# Shaping a minibinder for a cytochrome c domain-containing protein

The target is a cytochrome c domain-containing protein from Alphaproteobacteria.

Target sequence: MKMRRVLATIAVLSLAQNRVLAQEMSYGETEFLASCAVCHGEDGKGHGPLAPELVRQPADLTRLSDRNGGDFPYNRVFAVIDGRYTVPGHGNREMPVWGRQFLEQDVKMYGPSGGEILTTERIHELTGYVQSIQR

Starting binder sequence: MIMSYEEFLDELTDYAKEVIEEMKYLKDNGIDKEKFDKYLLFLKFVLPSLKKRKPDAYKYLNELYKEKLV

The two are predicted to dock like this:
Amino acid sequence: MKMRRVLATIAVLSLAQNRVLAQEMSYGETEFLASCAVCHGEDGKGHGPLAPELVRQPADLTRLSDRNGGDFPYNRVFAVIDGRYTVPGHGNREMPVWGRQFLEQDVKMYGPSGGEILTTERIHELTGYVQSIQR
Amino acid sequence: MIMSYEEFLDELTDYAKEVIEEMKYLKDNGIDKEKFDKYLLFLKFVLPSLKKRKPDAYKYLNELYKEKLV
């Protein structure tokens, strides 16, 4: 069978499989596992594989509501993940400034307005995922 | 100042509508396939959270996408 026939068949099949935008798993869960779990653990309890190499043990992210009187501290968690506006004098942080890291890639791809919107969405998705794992 | 997720999702919805309209313009004129593909990726990223948290906005945007781009 000639290679040209195989390539044309594959191209036609690829063009016919135009999928509408659908996603089965939340982006917050995906991003947490990719970016946060190495320190916080996949369960969020602060015992990820990198945790022994840190100066401070990563927080147990499953107990934030319990430690805040039963209410999830959404805006605080969002601000901590973002990190761009951390108040001086709160000490050094080993956690990446995710707002800055996301924005650098998102602005490259979508410009200033689209980049900020996408960065904000990523941080909300992460914050929502942390909210979803509270005990 | 941190806007609530619900307030932010209103802003996101307005931006996504503009993205869909720009994608139609690019498609109709056969220009800038790379930009079109980047916008498609943007929508794939943001529409699931709209589906979960603002289903009326998601329904509107999904119908708009189908009407203009499918």

Every structure here is computed, and the effect of each replacement is judged from the predicted interface, not measured.

## The margins of the binder helices

What does L41E do to the starting design, our first baseline? Binder L41, on helix 2, only grazes target M109 and Y110.

Prediction: The variant ranks far worse and cannot be placed reliably on the target. A charge beside hydrophobic residues may be unwelcome, but such light contacts do not explain so large a drop. The baseline stays.

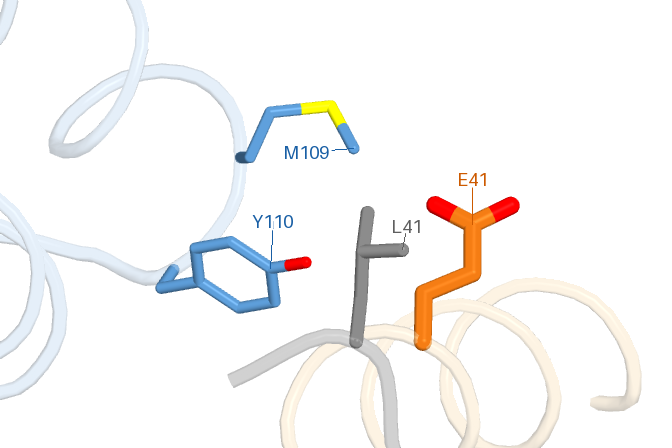
L41E beside target M109 and Y110, with the old side chain in gray, the new one in orange and target residues in blue. Dashes in these pictures mark polar contacts in a single prediction; only those that persist from model to model count as bonds in the text.

How does L12A fare? This helix 1 leucine lightly brushes target I117 and E121.

Prediction: The modelled interface improves, and this becomes the baseline. A12 just reaches target I117. Elsewhere, binder Y15 gains contact with target S113 and binder F42 with target G114 and I117, while binder I2 leaves target F78. The smaller side chain may let its neighbours settle closer.

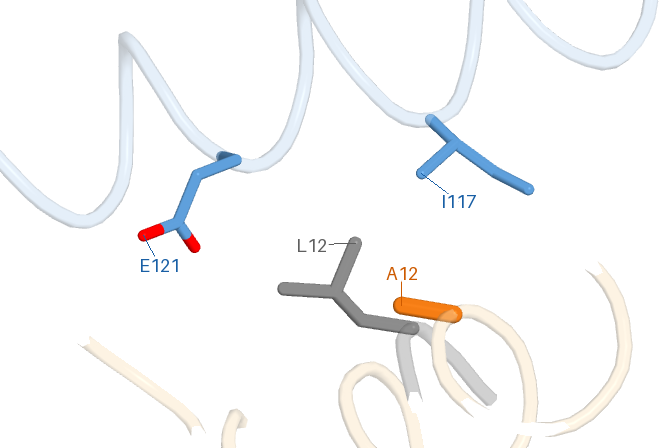
L12A with target I117 and E121.

## Helix 1 and the surface around target I117

What happens with F8Y+Y15F+Y39W+A57V? On helix 1, binder F8 lies against target I117, T120, E121 and H124, and binder Y15 against target S113, G114 and I117. Binder Y39, on helix 2, skims target Y110, while A57, on helix 3, has no lasting contact.

Prediction: The variant ranks better, and all four replacements carry forward. The binder shifts its pose. Its Y8 rests on target I117 and T120 and hydrogen bonds to E121 and the I117 backbone. Binder F15 keeps the old partners, W39 lies against target Y110, and V57 stays clear. Binder A12, K38 and F45 gain packing, while Y5 loses its hold on target E121 and H124. The added hydroxyl and broader tryptophan ring are plausible contributors, but this variant cannot separate them.

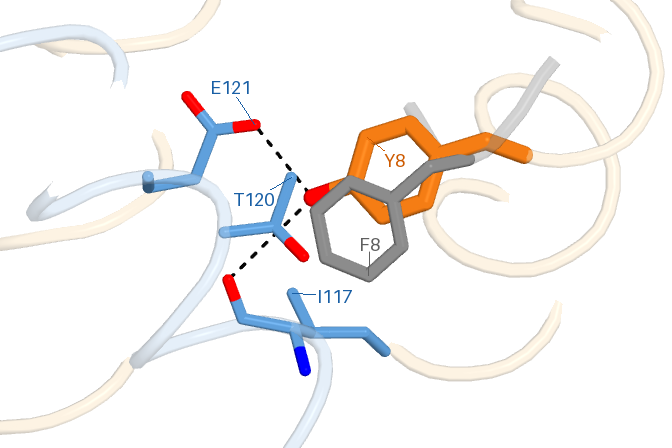
F8Y with target I117, T120 and E121, the old binder superimposed on the new pose.

What about Y8R+F15L+S49D+K52Q? Binder Y8 and F15 both sit on target I117. On helix 2, S49 hydrogen bonds to target E121 and E125, and binder K52 forms a salt bridge with that same E125.

Prediction: The effect is strongly negative, with no dependable binding pose, so the baseline holds. Two rings disappear, a salt bridge partner is neutralised, and an acid is introduced where the binder faced glutamates. Any of these could contribute.

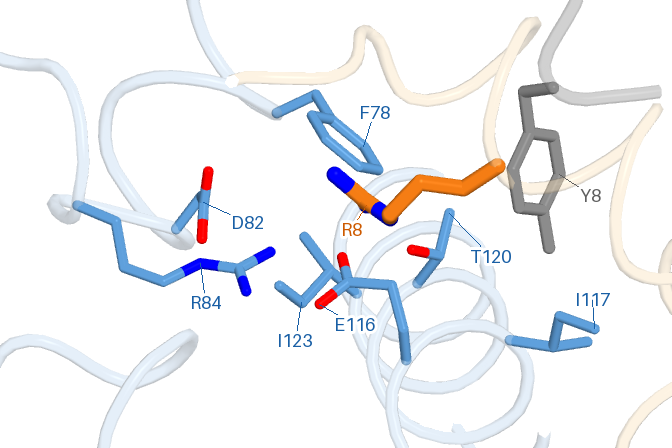
Y8R overlaid on the earlier design's pose, with target residues including D82, R84, E116, I117 and T120.

How does E11F+E21N compare? Neither of these helix 1 glutamates makes consistent contact with the target.

Prediction: The modelled interaction gets stronger, and both replacements join the baseline. Binder F11 now lies against target S113 and I117, while binder N21 remains out of contact. The ring probably extends the hydrophobic cover over target I117, though removing negative charge at either position could also matter.

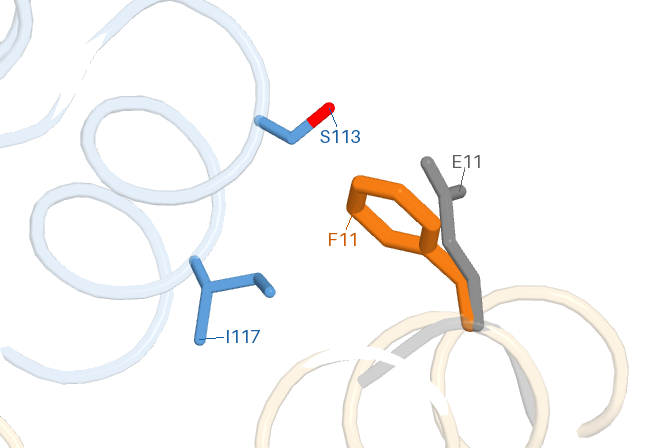
E11F with target S113 and I117.

## Helix 2 and the target's glutamates

What follows from M1W+F45D? Binder M1, in the opening loop, grazes target Y85. Binder F45, on helix 2, nestles among target Y27, L118, E121, R122 and E125.

Prediction: The modelled interface deteriorates sharply, and neither replacement is kept. W1 still only grazes target Y85. Binder D45 retains just target L118, which binder V46 now also touches. Trading a broad ring for a small acid near two glutamates is the likelier cause, although it is not tested alone.

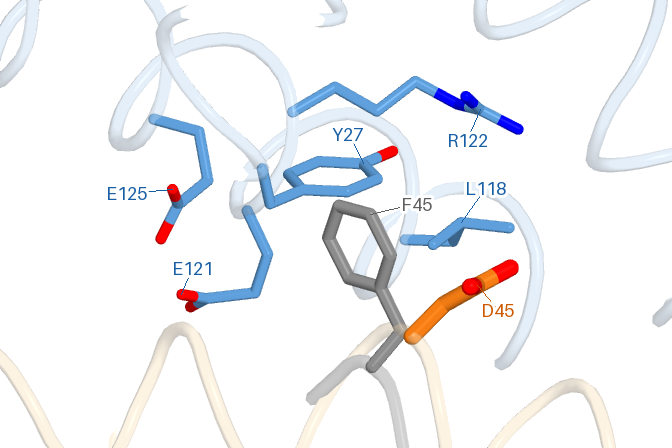
F45D with target Y27, L118, E121, R122 and E125.

Where does Y5H+S49A+L50V+R53P land? Binder Y5 brushes target H124, and binder S49 hydrogen bonds to target E121 and E125. Binder L50 leans on target E121, while binder R53 forms a salt bridge with it and touches target H124.

Prediction: It ranks far worse and is set aside. A49 touches target E121 without hydrogen bonding, binder H5, V50 and P53 make no lasting contact, and binder K52 loses its salt bridge to target E125. The loss of this polar network probably matters, and proline may also disturb the helix.

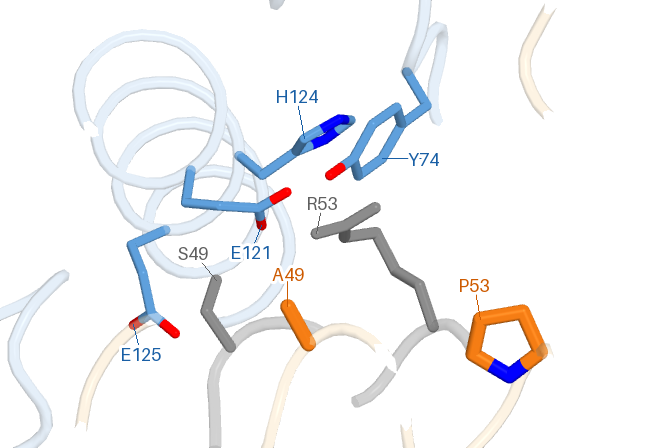
S49A and R53P with target Y74, E121, H124 and E125.

## Binder position 8 and the patch around target Y110

What does Y8E+K38H change? Binder Y8 rests on target I117 and T120, hydrogen bonding to E121 and the I117 backbone. Binder K38, on helix 2, both touches and hydrogen bonds to target M109 and Y110.

Prediction: The modelled interaction gets much weaker, leaving the baseline in place. H38 preserves the lysine's contacts. Binder E8 touches target T120 and hydrogen bonds to target H124, but sits close to the like charge of target E121. Binder R53 also bonds to that histidine, and binder F45 loses target E125. Repulsion and the missing ring at position 8 seem the likelier explanation.

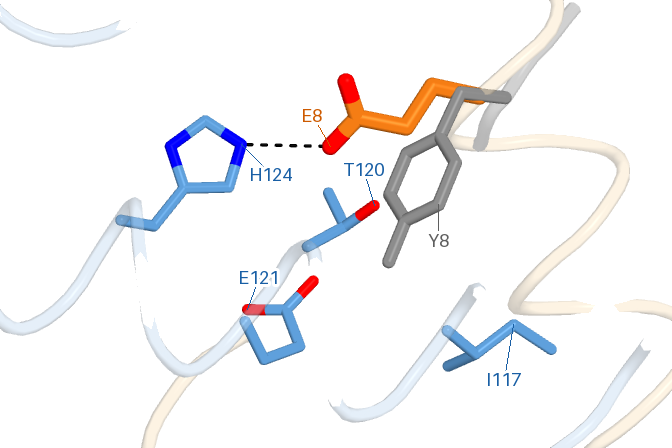
Y8E with target I117, T120, E121 and H124.

How does L41E behave in the present baseline? Here binder L41 has only a glancing contact with target Y110.

Prediction: The ranking is about the same, and the leucine stays. E41 makes the same glancing contact. This replacement was very costly in the starting design, so its effect depends on the surrounding sequence. Perhaps the contacts gained since then make the pose harder to disturb.

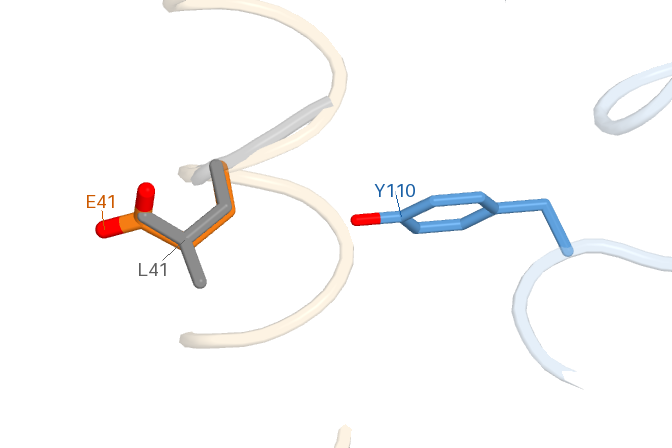
L41E beside target Y110.

And F42K, one position along? Binder F42 sits against target Y110, G114 and I117.

Prediction: The effect is large and negative, and the binder no longer has a well-defined place on the target. F42 is retained. Glycine leaves room for a flat ring to approach the target helix, and a flexible, charged lysine is probably a poor fit for that mostly nonpolar spot.

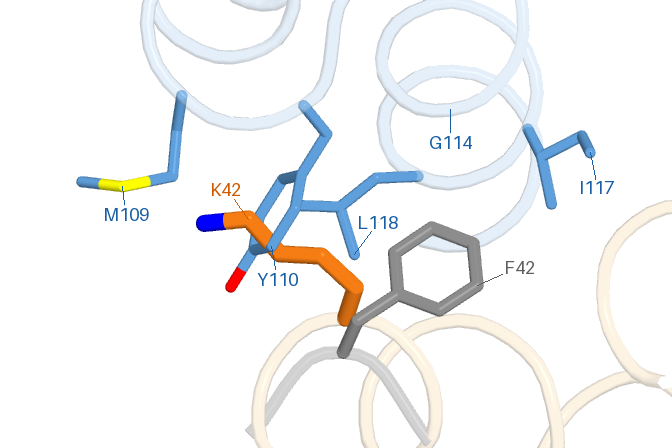
F42K overlaid on the earlier design's pose, with target M109, Y110, G114, I117 and L118.

What is the effect of Y8T? The binder's tyrosine covers target I117 and T120 and bonds to E121 and the I117 backbone. Threonine also carries a hydroxyl.

Prediction: This variant ranks far worse and is dropped. T8 has no sustained contact with the target, presumably because it is too short to reach.

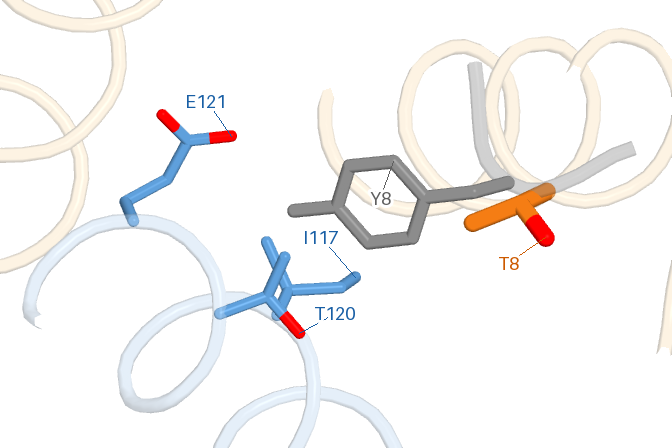
Y8T with target I117, T120 and E121.

How does K17V rank? Binder K17 sits on helix 1 with no regular partner on the target.

Prediction: The modelled interface is essentially unchanged, and the baseline keeps its lysine. V17 finds no partner either, consistent with a position outside the interface.

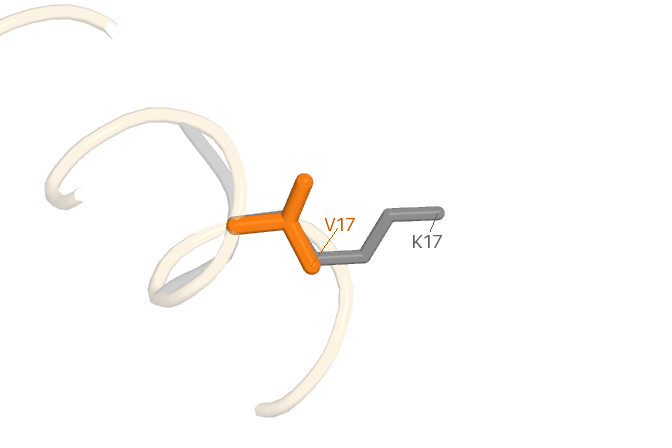
K17V, with no target residue near enough to be drawn.

What happens when Y8F restores the starting residue? Binder Y8 lies on target I117 and T120 and hydrogen bonds to E121 and the I117 backbone. Phenylalanine differs only by the hydroxyl.

Prediction: The modelled interaction gets weaker, so Y8 stays. F8 still lies on target I117 and T120, but the hydrogen bonds are gone. This isolates a benefit of the hydroxyl, and the milder loss than with threonine suggests that the ring contributes too.

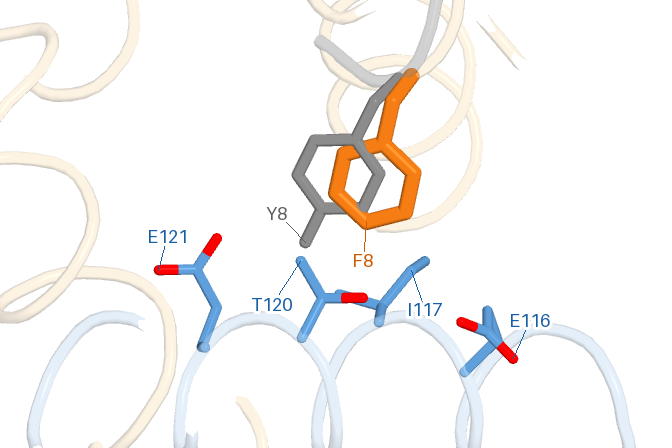
Y8F with target E116, I117, T120 and E121.

What does K38R bring? Binder K38 lies along target M109 and Y110, with backbone-mediated hydrogen bonds to both.

Prediction: The effect is roughly neutral, and K38 remains. R38 keeps the packing and the bond to target Y110 but loses the one to target M109. Either long, positive side chain appears to serve here.

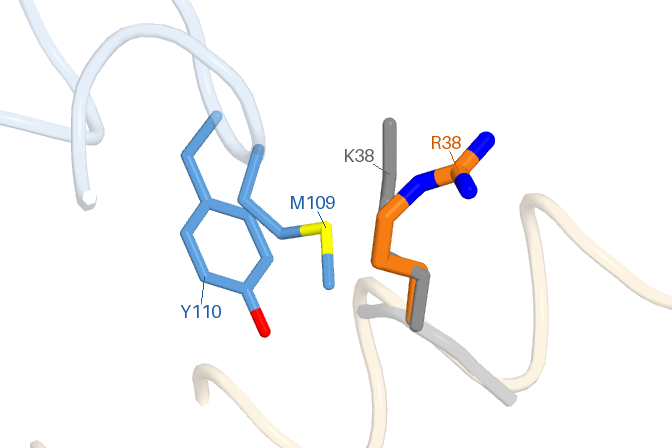
K38R with target M109 and Y110.

How does Y8S fare? Serine takes the place of the binder tyrosine that contacts target I117, T120 and E121.

Prediction: The modelled interface deteriorates greatly, and the baseline is unchanged. Like threonine, S8 makes no stable contact. A hydroxyl here seems useful only when the side chain can carry it to the target.

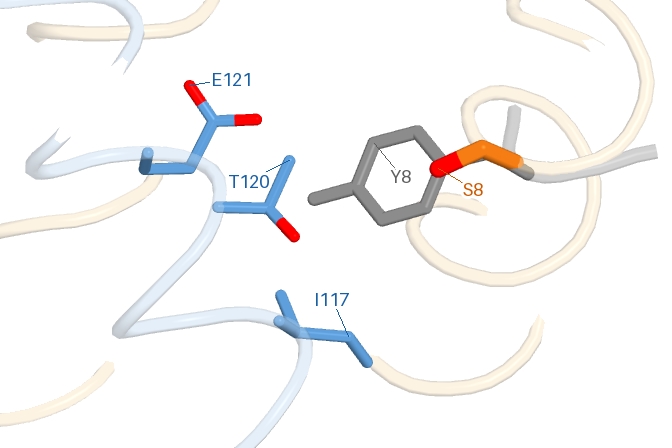
Y8S with target I117, T120 and E121.

## The binder's N-terminal end and target E121

What comes of Y5R+Y8F+F15Y+V57A? Binder Y5 skims target H124, and binder Y8 bonds to target E121 and the I117 backbone. Binder F15 covers target S113, G114 and I117, while binder V57 is out of contact.

Prediction: The combination ranks far worse and is discarded, despite attractive new contacts. R5 forms salt bridges with target E121 and E125 and touches H124, binder Y15 bonds to the target G114 backbone, and binder F42 reaches target L118. However, binder F8 packs without hydrogen bonds, and binder I2, F11 and A12 lose target Y85, S113 and I117, respectively. Y8F probably explains part of the drop, but it costs less on its own.

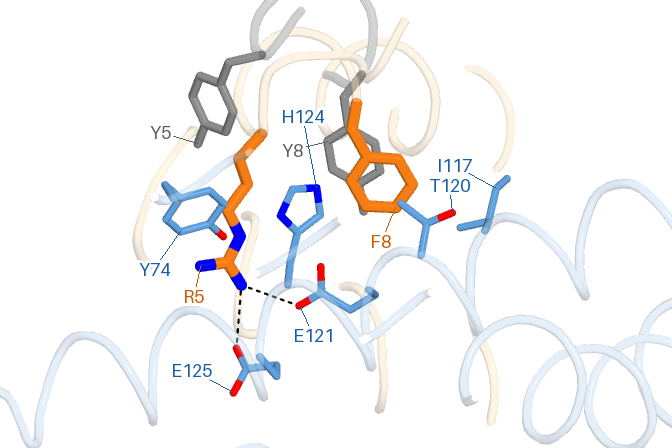
Y8F and Y5R with target Y74, I117, T120, E121, H124 and E125, the old binder superimposed on the new pose.

How does M1R+L50M compare? Binder M1 brushes target Y85, and binder L50 rests against target E121.

Prediction: The ranking hardly moves, and neither replacement is adopted. R1 has no persistent contact, while M50 still rests against target E121, apparently filling the leucine's role.

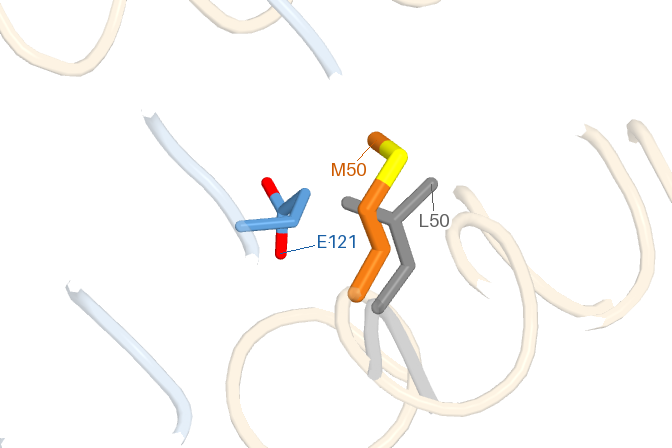
L50M beside target E121.

## What this target wants from a binder

The best design carries F8Y+E11F+L12A+Y15F+E21N+Y39W+A57V. It ranks far better than the start, with a confidently predicted interface.

Final binder sequence: MIMSYEEYLDFATDFAKEVINEMKYLKDNGIDKEKFDKWLLFLKFVLPSLKKRKPDVYKYLNELYKEKLV

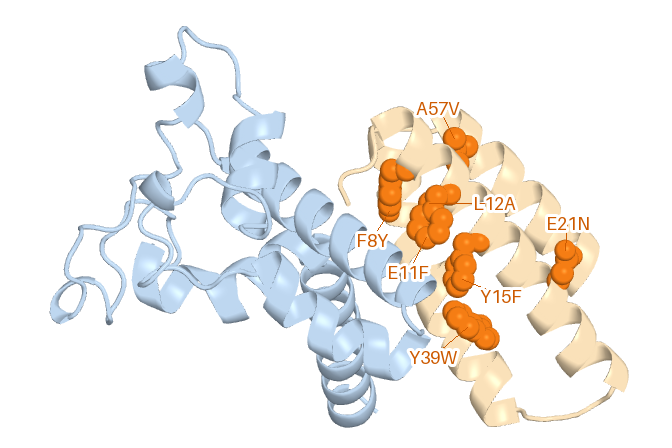
The final complex, with the target in pale blue, the binder in pale orange and side chains that differ from the start as orange spheres.

The predictions favor aromatic cover over the target surface from Y110 to L118. Binder F11, F15 and F42 gather around target I117, with a small alanine preferred to leucine at binder position 12. Binder W39 and a lysine or arginine at position 38 meet target Y110, while binder F45 spans target Y27, L118 and R122. Support for F42 and A12 comes from single replacements, whereas the other rings change only in combinations.

At binder position 8, the predictions favor tyrosine, which combines packing with hydrogen bonds to target E121 and the I117 backbone. They also favor keeping hydrogen bond donors and positive charges opposite target E121 and E125, supplied as a group by binder S49, K52 and R53.

The modelled results argue against short side chains at binder position 8 and lysine at 42. With less certainty, they also argue against acids at 8, 45 or 49, which face the target's glutamates, and against proline at 53.